# Side-chain swaps in a nanobody against a bacterial STAS domain-containing protein

The target, a bacterial STAS domain-containing protein: MPEFSVTTEIRDQPRVVIVRTVGYIDDHAGEKIKKVVQALMEKGEKNFLFSFGGSPVINSTGIACLLEVCEEIGFSLQGKVAFCCLSKAIAEVFRMMGITSVYQIYDQEESALPGFSR

The starting nanobody (numbered sequentially, like the target): QVQLVESGGGLVQAGASLRLSCAASGSFGSFGGAIMGWYRQAPGKQRELVAAILSSAFFTNYADSVKGRFTISRDRAKNMVYLQMNSLKPEDTAVYYCNFLDFSREGPEESWGQGTQVTVSS

Modelled complex:
């Protein structure tokens, strides 16, 4: 089984951090995402696009970790959060928990970028 | 395996309140990270979500028909989930089911309670 990984890319015009994951998103993975995002928040980044194209599934503890950091971005920094490239399984979880009514969901990374423009 | 037992249903008049309880037992580690919720099914209708809760963040979701009247809550120490139902209407009449849902690498793991009848008379 491939080990969970997270990478980031900072885009300009609009300024956004693309957070890309590969592998199962459990509590361990959620904590890794949180640490990476928090480090970037400390450096002044406010806008985050979570790209889950390499992550077919998420568990309940992983989603709890993810939502905690997403609330921190929005509440503490007045930043923007969006998601893209969700598997059918993750999209169903997000719909059931009402996450889709809070955050914008896009099919792919490039379609999400204009959503971060003012 | 997680087992769920509902209680608290009954017959009440419109405008009354009821509190449903769901006791969970079994694999408590999974319970701590699981999504738990309440569904209901009226005669001749499909089972529908009423409310769901994620244990670690107070993240909740409600059906539009119950927003402002129903509240889901959880007591992790007692492995209990509650549904406070206020301002009950005849259209809330249904069998209410507790649901446990956990997603793992091997797919979803879902458990249901036996259901508890709620009947609201005019």
């Amino acid at each position: 089984m491939p080990e969970f990984s997270v990478t980031t890319e900072i885009r300009d015009q609009p300024r956004v951090v693309i957070v890309r994951t590969v592998g199962y998103i459990d509590d361990h993975a959620g904590e890794k995402i949180k640490k990476v995002v928090q480090a970037l928040m400390e450096k002044g980044e406010k806008n985050f696009l979570f790209s889950f194209g390499g992550s077919p599934v998420i568990n309940s503890t992983g989603i709890a970790c993810l939502l905690e950091v997403c609330e921190e971005i929005g509440f503490s920094l007045q930043g923007k959060v969006a998601f893209c490239c969700l598997s059918k399984a993750i999209a169903e979880v997000f719909r059931m928990m009402g996450i889709t009514s809070v955050y914008q969901i896009y099919d792919q990374e490039e379609s999400a970028l204009p959503g971060f423009s003012r | 395996q997680v087992q769920l037992v509902e209680s608290g249903g009954g017959l009440v008049q419109a405008g009354a309140s009821l509190r449903l309880s769901c006791a969970a037992s079994g694999s408590f580690g999974s319970f701590g990270g699981a999504i738990m919720g309440w569904y209901r099914q009226a005669p001749g209708k499909q089972r529908e979500l009423v409310a769901a809760i994620l244990s670690s963040a107070f993240f909740t979701n409600y059906a539009d028909s119950v927003k402002g009247r129903f509240t889901i809550s959880r007591d992790r120490a007692k492995n209990m989930v509650y549904l406070q139902m206020n301002s009950l209407k005849p259209e809330d009449t249904a069998v209410y089911y507790c649901n446990f849902l956990d997603f793992s690498r091997e797919g979803p793991e879902e458990s249901w309670g036996q259901g508890t009848q709620v009947t609201v008379s005019s």

All structures were modelled, so every effect on binding is a prediction, not a measurement.

## Round 1: Ser104Met

Ser104, in the nanobody's CDR3, had no assignable contacts because the starting design lacked a reliable pose. Swapping it for methionine left predicted affinity essentially unchanged. The pose remained uncertain, and the starting sequence stayed as the working design.

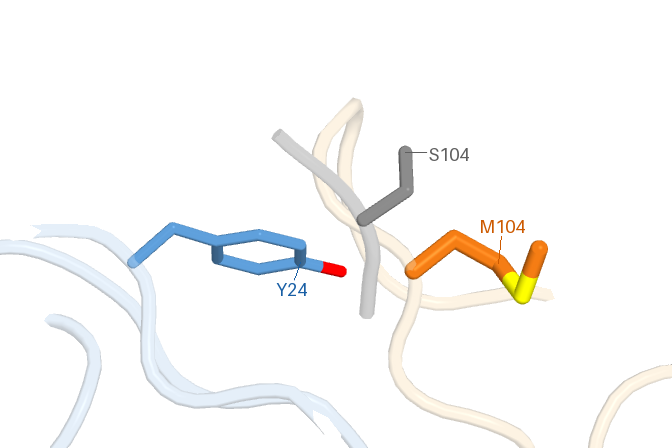
Ser104Met near target Tyr24, with the old side chain gray, the new one orange and target residues blue. Each close-up shows one of several predicted models, with close polar atoms joined by dashes; the text counts only contacts that most of the models share.

## Round 2: Asn61Gly

Asn61, in CDR2, likewise had no defined partners. With glycine there, the nanobody was predicted to bind worse, and the swap was dropped. Neither version docked convincingly, so no contact explains the difference.

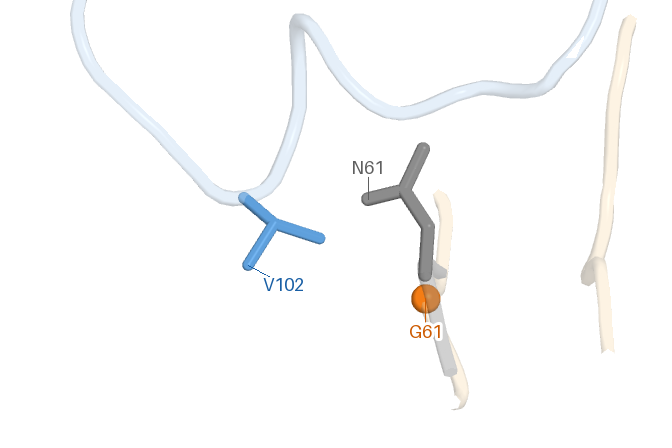
Asn61Gly with target Val102, the old binder overlaid on the new pose.

## Round 3: Gly33Asp

Gly33, in CDR1 of the still unplaced nanobody, was changed to aspartate. Predicted affinity increased greatly, and the variant became the working design. A credible pose emerged, with Asp33 resting against target Asn59. A short polar side chain may have suited this polar loop residue while restraining CDR1, although that contact alone hardly explains so large a gain.

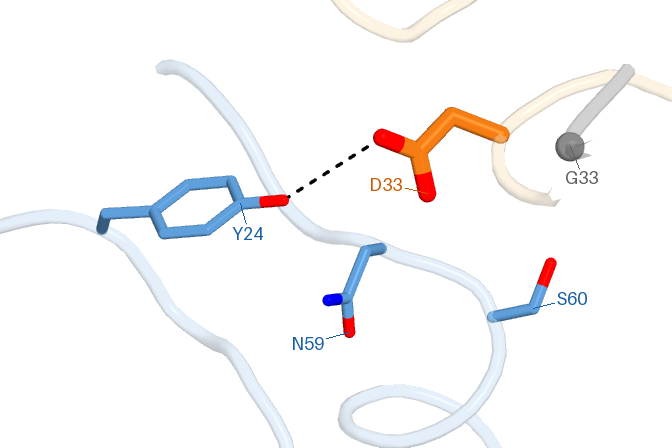
Gly33Asp with target Tyr24, Asn59 and Ser60, the old binder overlaid on the new pose.

## Round 4: Asn61Ser

The nanobody's Asn61 now hydrogen-bonded to the backbone of target Met96 and lay against Met97. Serine in its place was expected to reduce affinity sharply and was not kept. The pose became unreliable, perhaps because serine was too short to reach that backbone.

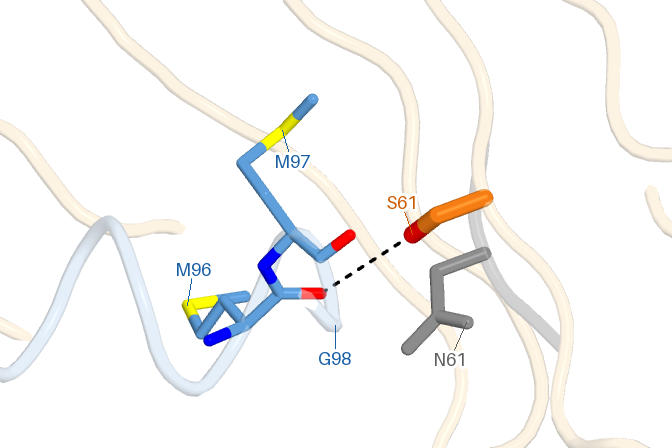
Asn61Ser beside target Met96, Met97 and Gly98.

## Round 5: Ser55Gly/Phe59Arg/Phe103Leu

In CDR2, Ser55 had no consistent partner, while Phe59 touched target Leu67 and Met97. In CDR3, Phe103 lay against target Ile58, Asn59, Ile63, Ala89 and Val93. Together, the three swaps were predicted to make the nanobody bind more tightly, and all were carried forward.

The backbone of Gly55 hydrogen-bonded to target Ser60. Arg59 still touched Leu67 and added a salt bridge to Glu71. Leu103 made a backbone hydrogen bond to target Tyr24 and packed against Val57, Ile58, Asn59 and Val93.

Elsewhere, Asp33 gained a hydrogen bond to target Asn59, Ile35 reached Met97, and Leu54 reached Ile63. The nanobody's Gly32 lost its backbone bond to Ser60, and its Leu101 left Glu92 and Val93. The new polar pairings may have outweighed these losses, but no single swap could be credited.

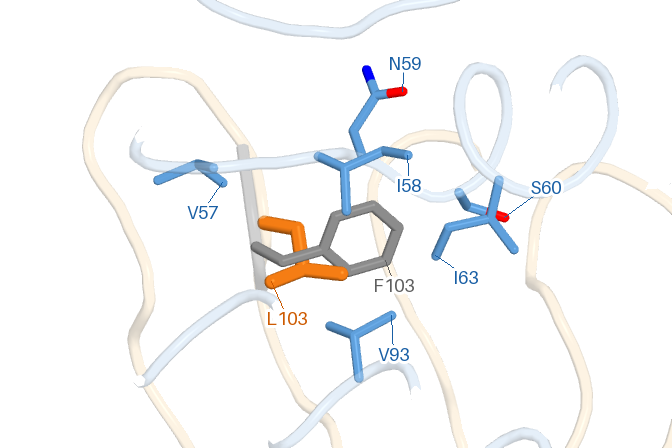
Phe103Leu with target Val57, Ile58, Asn59, Ser60, Ile63 and Val93, the old binder overlaid on the new pose.

## Round 6: Arg59Ile

Isoleucine replaced the nanobody's Arg59, which leaned on target Leu67 and paired with Glu71. Predicted affinity decreased steeply, so arginine stayed. Ile59 touched target Ala64, Leu67 and Met97, and Leu101 reached Met96, but the salt bridge was gone. Asp33 and Gly55 also lost their hydrogen bonds to target Asn59 and Ser60, and Leu54 left Ala64. Nonpolar contact apparently could not replace the charge pair.

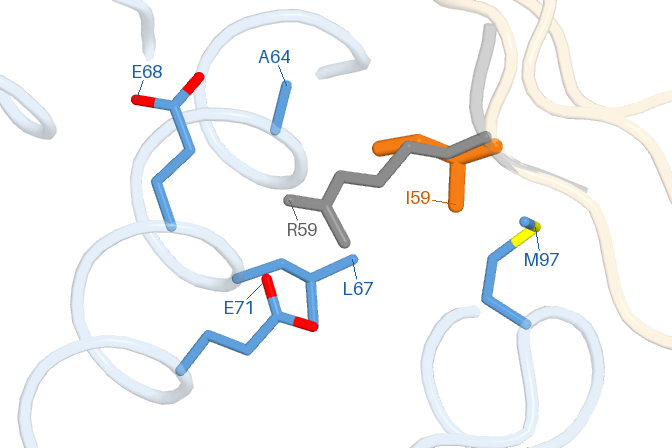
Arg59Ile with target Ala64, Leu67, Glu68, Glu71 and Met97.

## Round 7: Asn61Leu

Asn61 of CDR2, still bonded to the target's Met96 backbone and touching Met97, was swapped for leucine. The variant was predicted to bind far more weakly and was discarded. No dependable pose remained. Leucine is close to asparagine in size but has no side-chain hydrogen-bond donor, suggesting that the position needed polarity as well as reach.

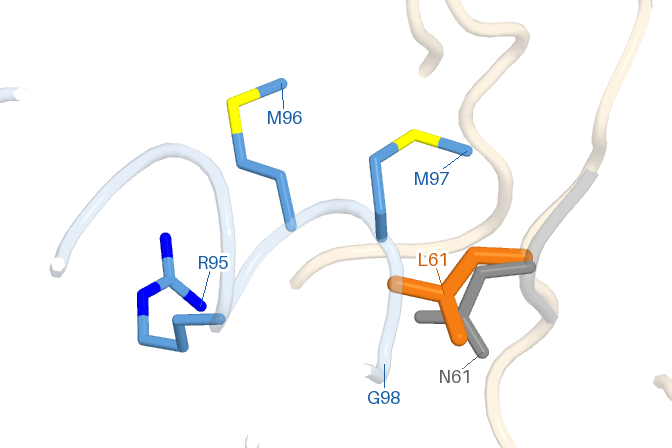
Asn61Leu with target Arg95, Met96, Met97 and Gly98, the variant overlaid on the earlier pose.

## Round 8: Ile35Tyr

Ile35, in CDR1, sat against a hydrophobic patch formed by target Ile63, Val93, Met96 and Met97. Tyrosine there was expected to reduce affinity greatly, and isoleucine was retained. The model no longer settled on a pose, probably because the long ring and its hydroxyl did not fit this close, nonpolar space.

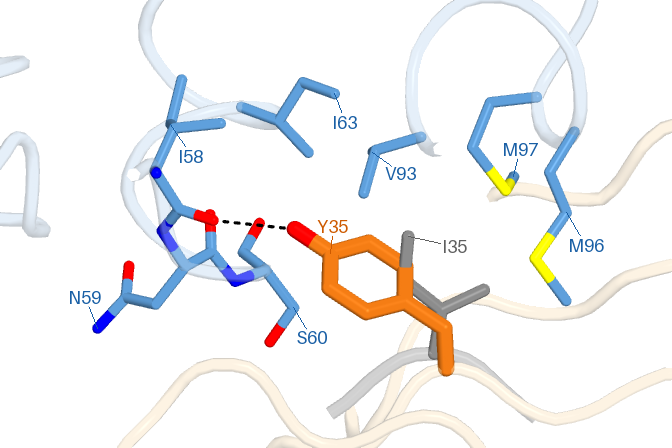
Ile35Tyr among target Ile58, Asn59, Ser60, Ile63, Val93, Met96 and Met97.

## Round 9: Leu54Ile

Leu54, in CDR2, contacted the target's helical residues Ser60, Ile63, Ala64 and Met97. Its isomer isoleucine was predicted to bind much worse and was not adopted. Ile54 kept only Met97, while Asp33 lost its hydrogen bond to target Asn59, and Gly55 and Ser56 lost their backbone bonds to Ser60. Branching nearer the backbone probably spoiled the fit and displaced these neighbours.

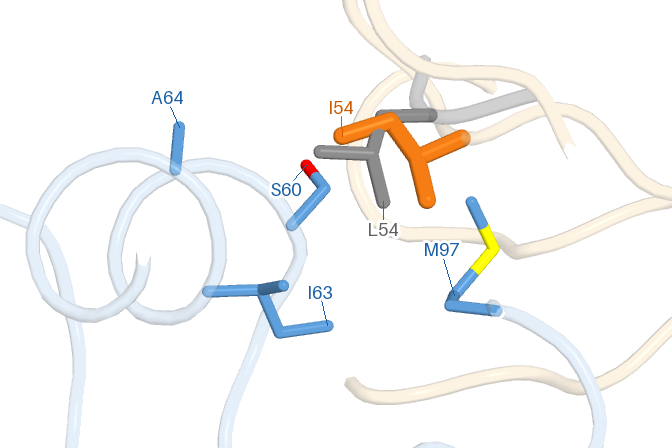
Leu54Ile with target Ser60, Ile63, Ala64 and Met97.

## Round 10: Arg105Trp

Arg105, in CDR3, rested on target Tyr24 and formed a salt bridge with Asp26. With tryptophan, predicted affinity held about level, and the working design kept arginine. Trp105 touched Tyr24 and Met1 of the target, and the nanobody's Gly32 regained its backbone bond to Ser60. These gains may have offset the lost charge pair.

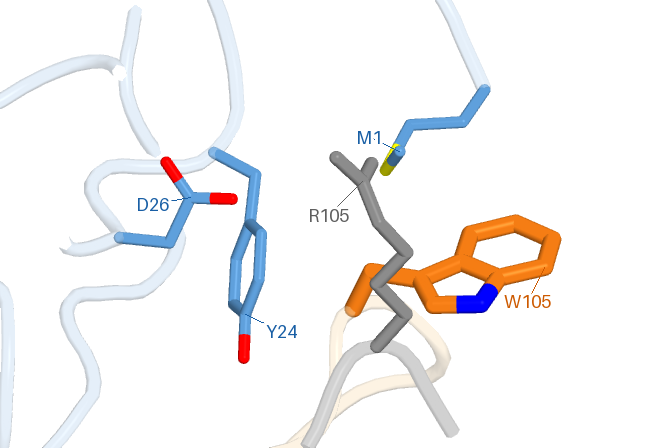
Arg105Trp with target Met1, Tyr24 and Asp26.

## Round 11: Gly32Arg

Gly32, in CDR1, only grazed target Ser60 and Thr61. Swapping it for arginine was expected to enhance affinity, and this variant became the working design. Arg32 lay against Thr61 and formed a salt bridge with target Asp27. The long, positive side chain probably helped by reaching an acid that glycine had left unpaired.

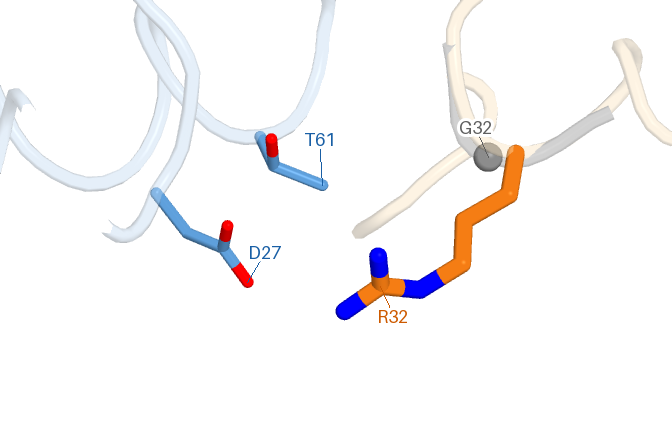
Gly32Arg with target Asp27 and Thr61.

## Round 12: Arg32Asp

The nanobody's Arg32, engaged with target Asp27 and Thr61, was next changed to aspartate. Predicted affinity decreased sharply, and arginine was kept. Asp32 offered only a backbone hydrogen bond to target Ser60. The nanobody's Tyr39 reached Met96, but Asp33 lost its packing against Asn59, and both Asp33 and Gly55 lost backbone bonds to Ser60. Beyond removing the salt bridge, the negative charge may have been repelled by Asp27.

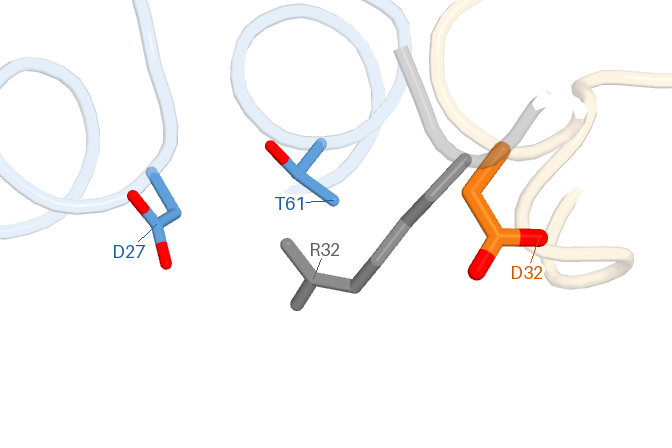
Arg32Asp with target Asp27 and Thr61.

## Round 13: Arg59Leu

Leucine was tried in place of CDR2's Arg59, the partner of target Leu67 and Glu71. This nanobody was predicted to bind much more weakly and was set aside. Leu59 touched only target Ala64, which Leu54 no longer reached, and Asp33 and Gly55 lost backbone bonds to Ser60. As with isoleucine, losing the link to Glu71 seemed to unsettle contacts well beyond the swap.

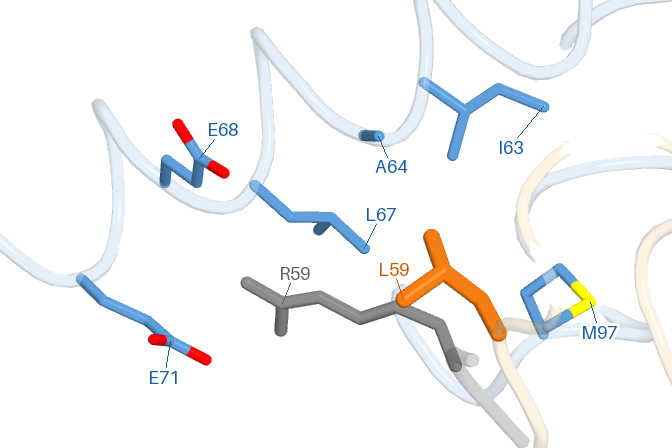
Arg59Leu with target Ile63, Ala64, Leu67, Glu68, Glu71 and Met97.

## Round 14: Leu103Pro

Leu103, in CDR3, hydrogen-bonded through its backbone to target Tyr24 and touched Val57, Asn59 and Val93. Proline was expected to reduce affinity substantially, so leucine remained. Pro103 lay against target Ile58, Ala89 and Val93, and Leu101 reached Met96, but the Tyr24 bond and Arg105's salt bridge to Asp26 disappeared. Proline's rigid ring and lack of a backbone NH probably reshaped the loop.

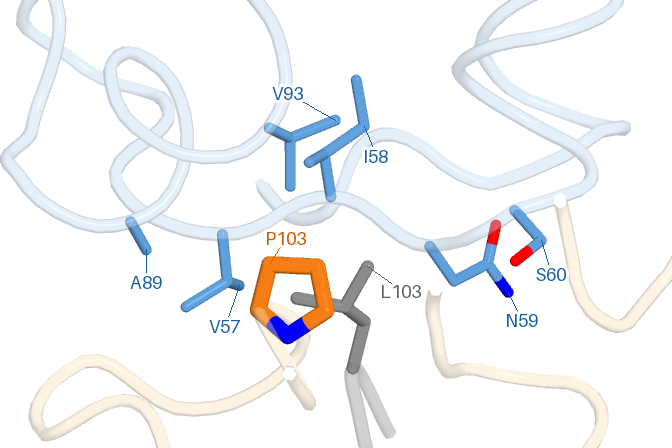
Leu103Pro with target Val57, Ile58, Asn59, Ser60, Ala89 and Val93.

## Round 15: Glu110Arg

Glu110, in CDR3, sat close to the similarly charged Glu92 of the target. Reversing its charge with arginine made little difference to predicted affinity, and the swap was not taken up. Arg110 did form a salt bridge with Glu92. The contacts did not explain the absence of a gain, though water may have screened both pairings.

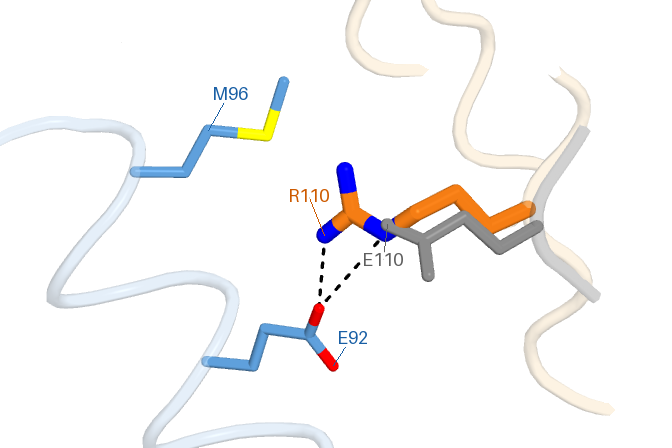
Glu110Arg with target Glu92 and Met96.

## Round 16: Leu54Pro

Proline replaced the nanobody's Leu54, which was seated against target Ser60, Ile63, Ala64 and Met97. The variant was predicted to bind worse and was dropped. Like isoleucine, Pro54 held only Met97. The nanobody's Phe58 reached Ala64 and Leu67, but Arg59 left Leu67 and Ser56 lost its bond to the target's Thr61 backbone. Leucine's shape again appeared to matter more than hydrophobicity alone.

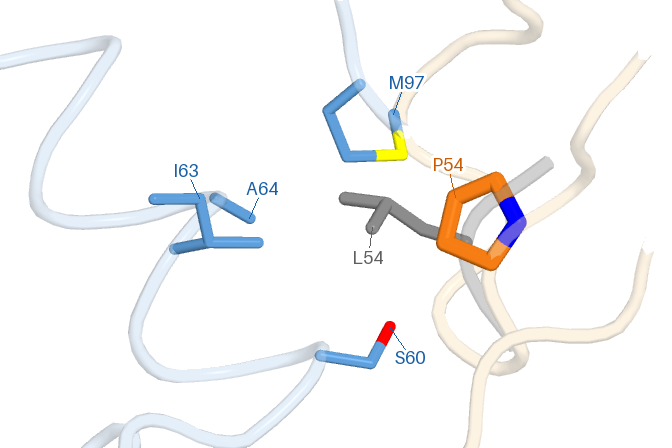
Leu54Pro with target Ser60, Ile63, Ala64 and Met97.

## Round 17: Ala57Ser

Ala57, in CDR2, only brushed target Ala64. With serine, the nanobody was predicted to bind about as well, and alanine stayed. Ser57 made the same marginal contact, and its hydroxyl apparently found no partner.

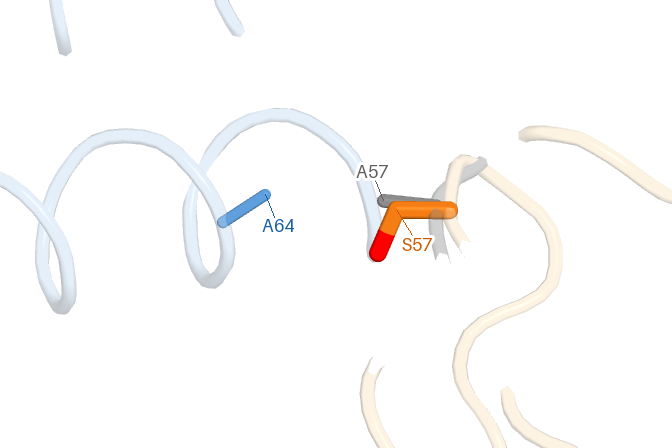
Ala57Ser beside target Ala64.

## What the predictions favor against this target

The best design, Gly32Arg/Gly33Asp/Ser55Gly/Phe59Arg/Phe103Leu, came from round 11. It had a confidently modelled interface and was predicted to bind far better than the starting nanobody.

Its sequence: QVQLVESGGGLVQAGASLRLSCAASGSFGSFRDAIMGWYRQAPGKQRELVAAILGSAFRTNYADSVKGRFTISRDRAKNMVYLQMNSLKPEDTAVYYCNFLDLSREGPEESWGQGTQVTVSS

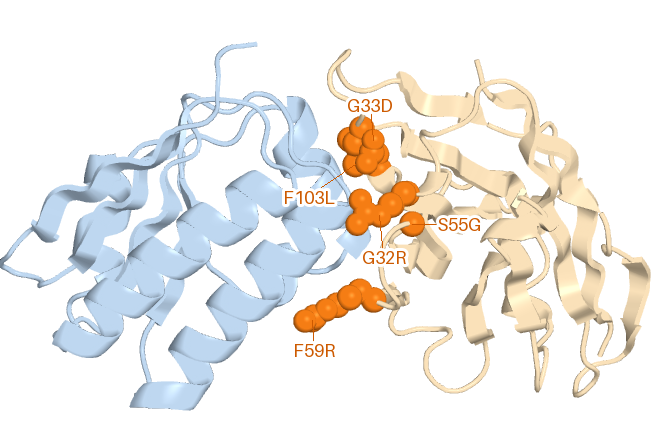
The final complex, with the target pale blue, the nanobody pale orange and side chains that differ from the start as orange spheres.

The predictions favored well-fitted aliphatic side chains against the target's hydrophobic helical surface around Ile63, Val93, Met96 and Met97. Nanobody Ile35 and Leu54 filled this role, supported by Ala52 and framework Leu49 against Met96. Leu103 bridged from Val93 to the target's loops. At nanobody position 61, asparagine appeared to have the reach and polarity needed to bond to the Met96 backbone.

Target Asn59, Ser60 and Thr61 were met by hydrogen bonds from nanobody Asp33, Gly55 and Ser56. Asp33 brought the large predicted gain, whereas Gly55 and Leu103 were introduced only as part of a group. Arginines were favored at nanobody positions 32 and 59, facing target Asp27 and Glu71. Not every charge pair counted equally: Arg105 could give way to tryptophan, and a new salt bridge from position 110 brought no clear predicted benefit.

In the nanobody, the predictions argued against an acid at 32, a bulky tyrosine at 35, isoleucine or proline at 54, aliphatic replacements for Arg59, a shorter or nonpolar substitute for Asn61, and proline at 103.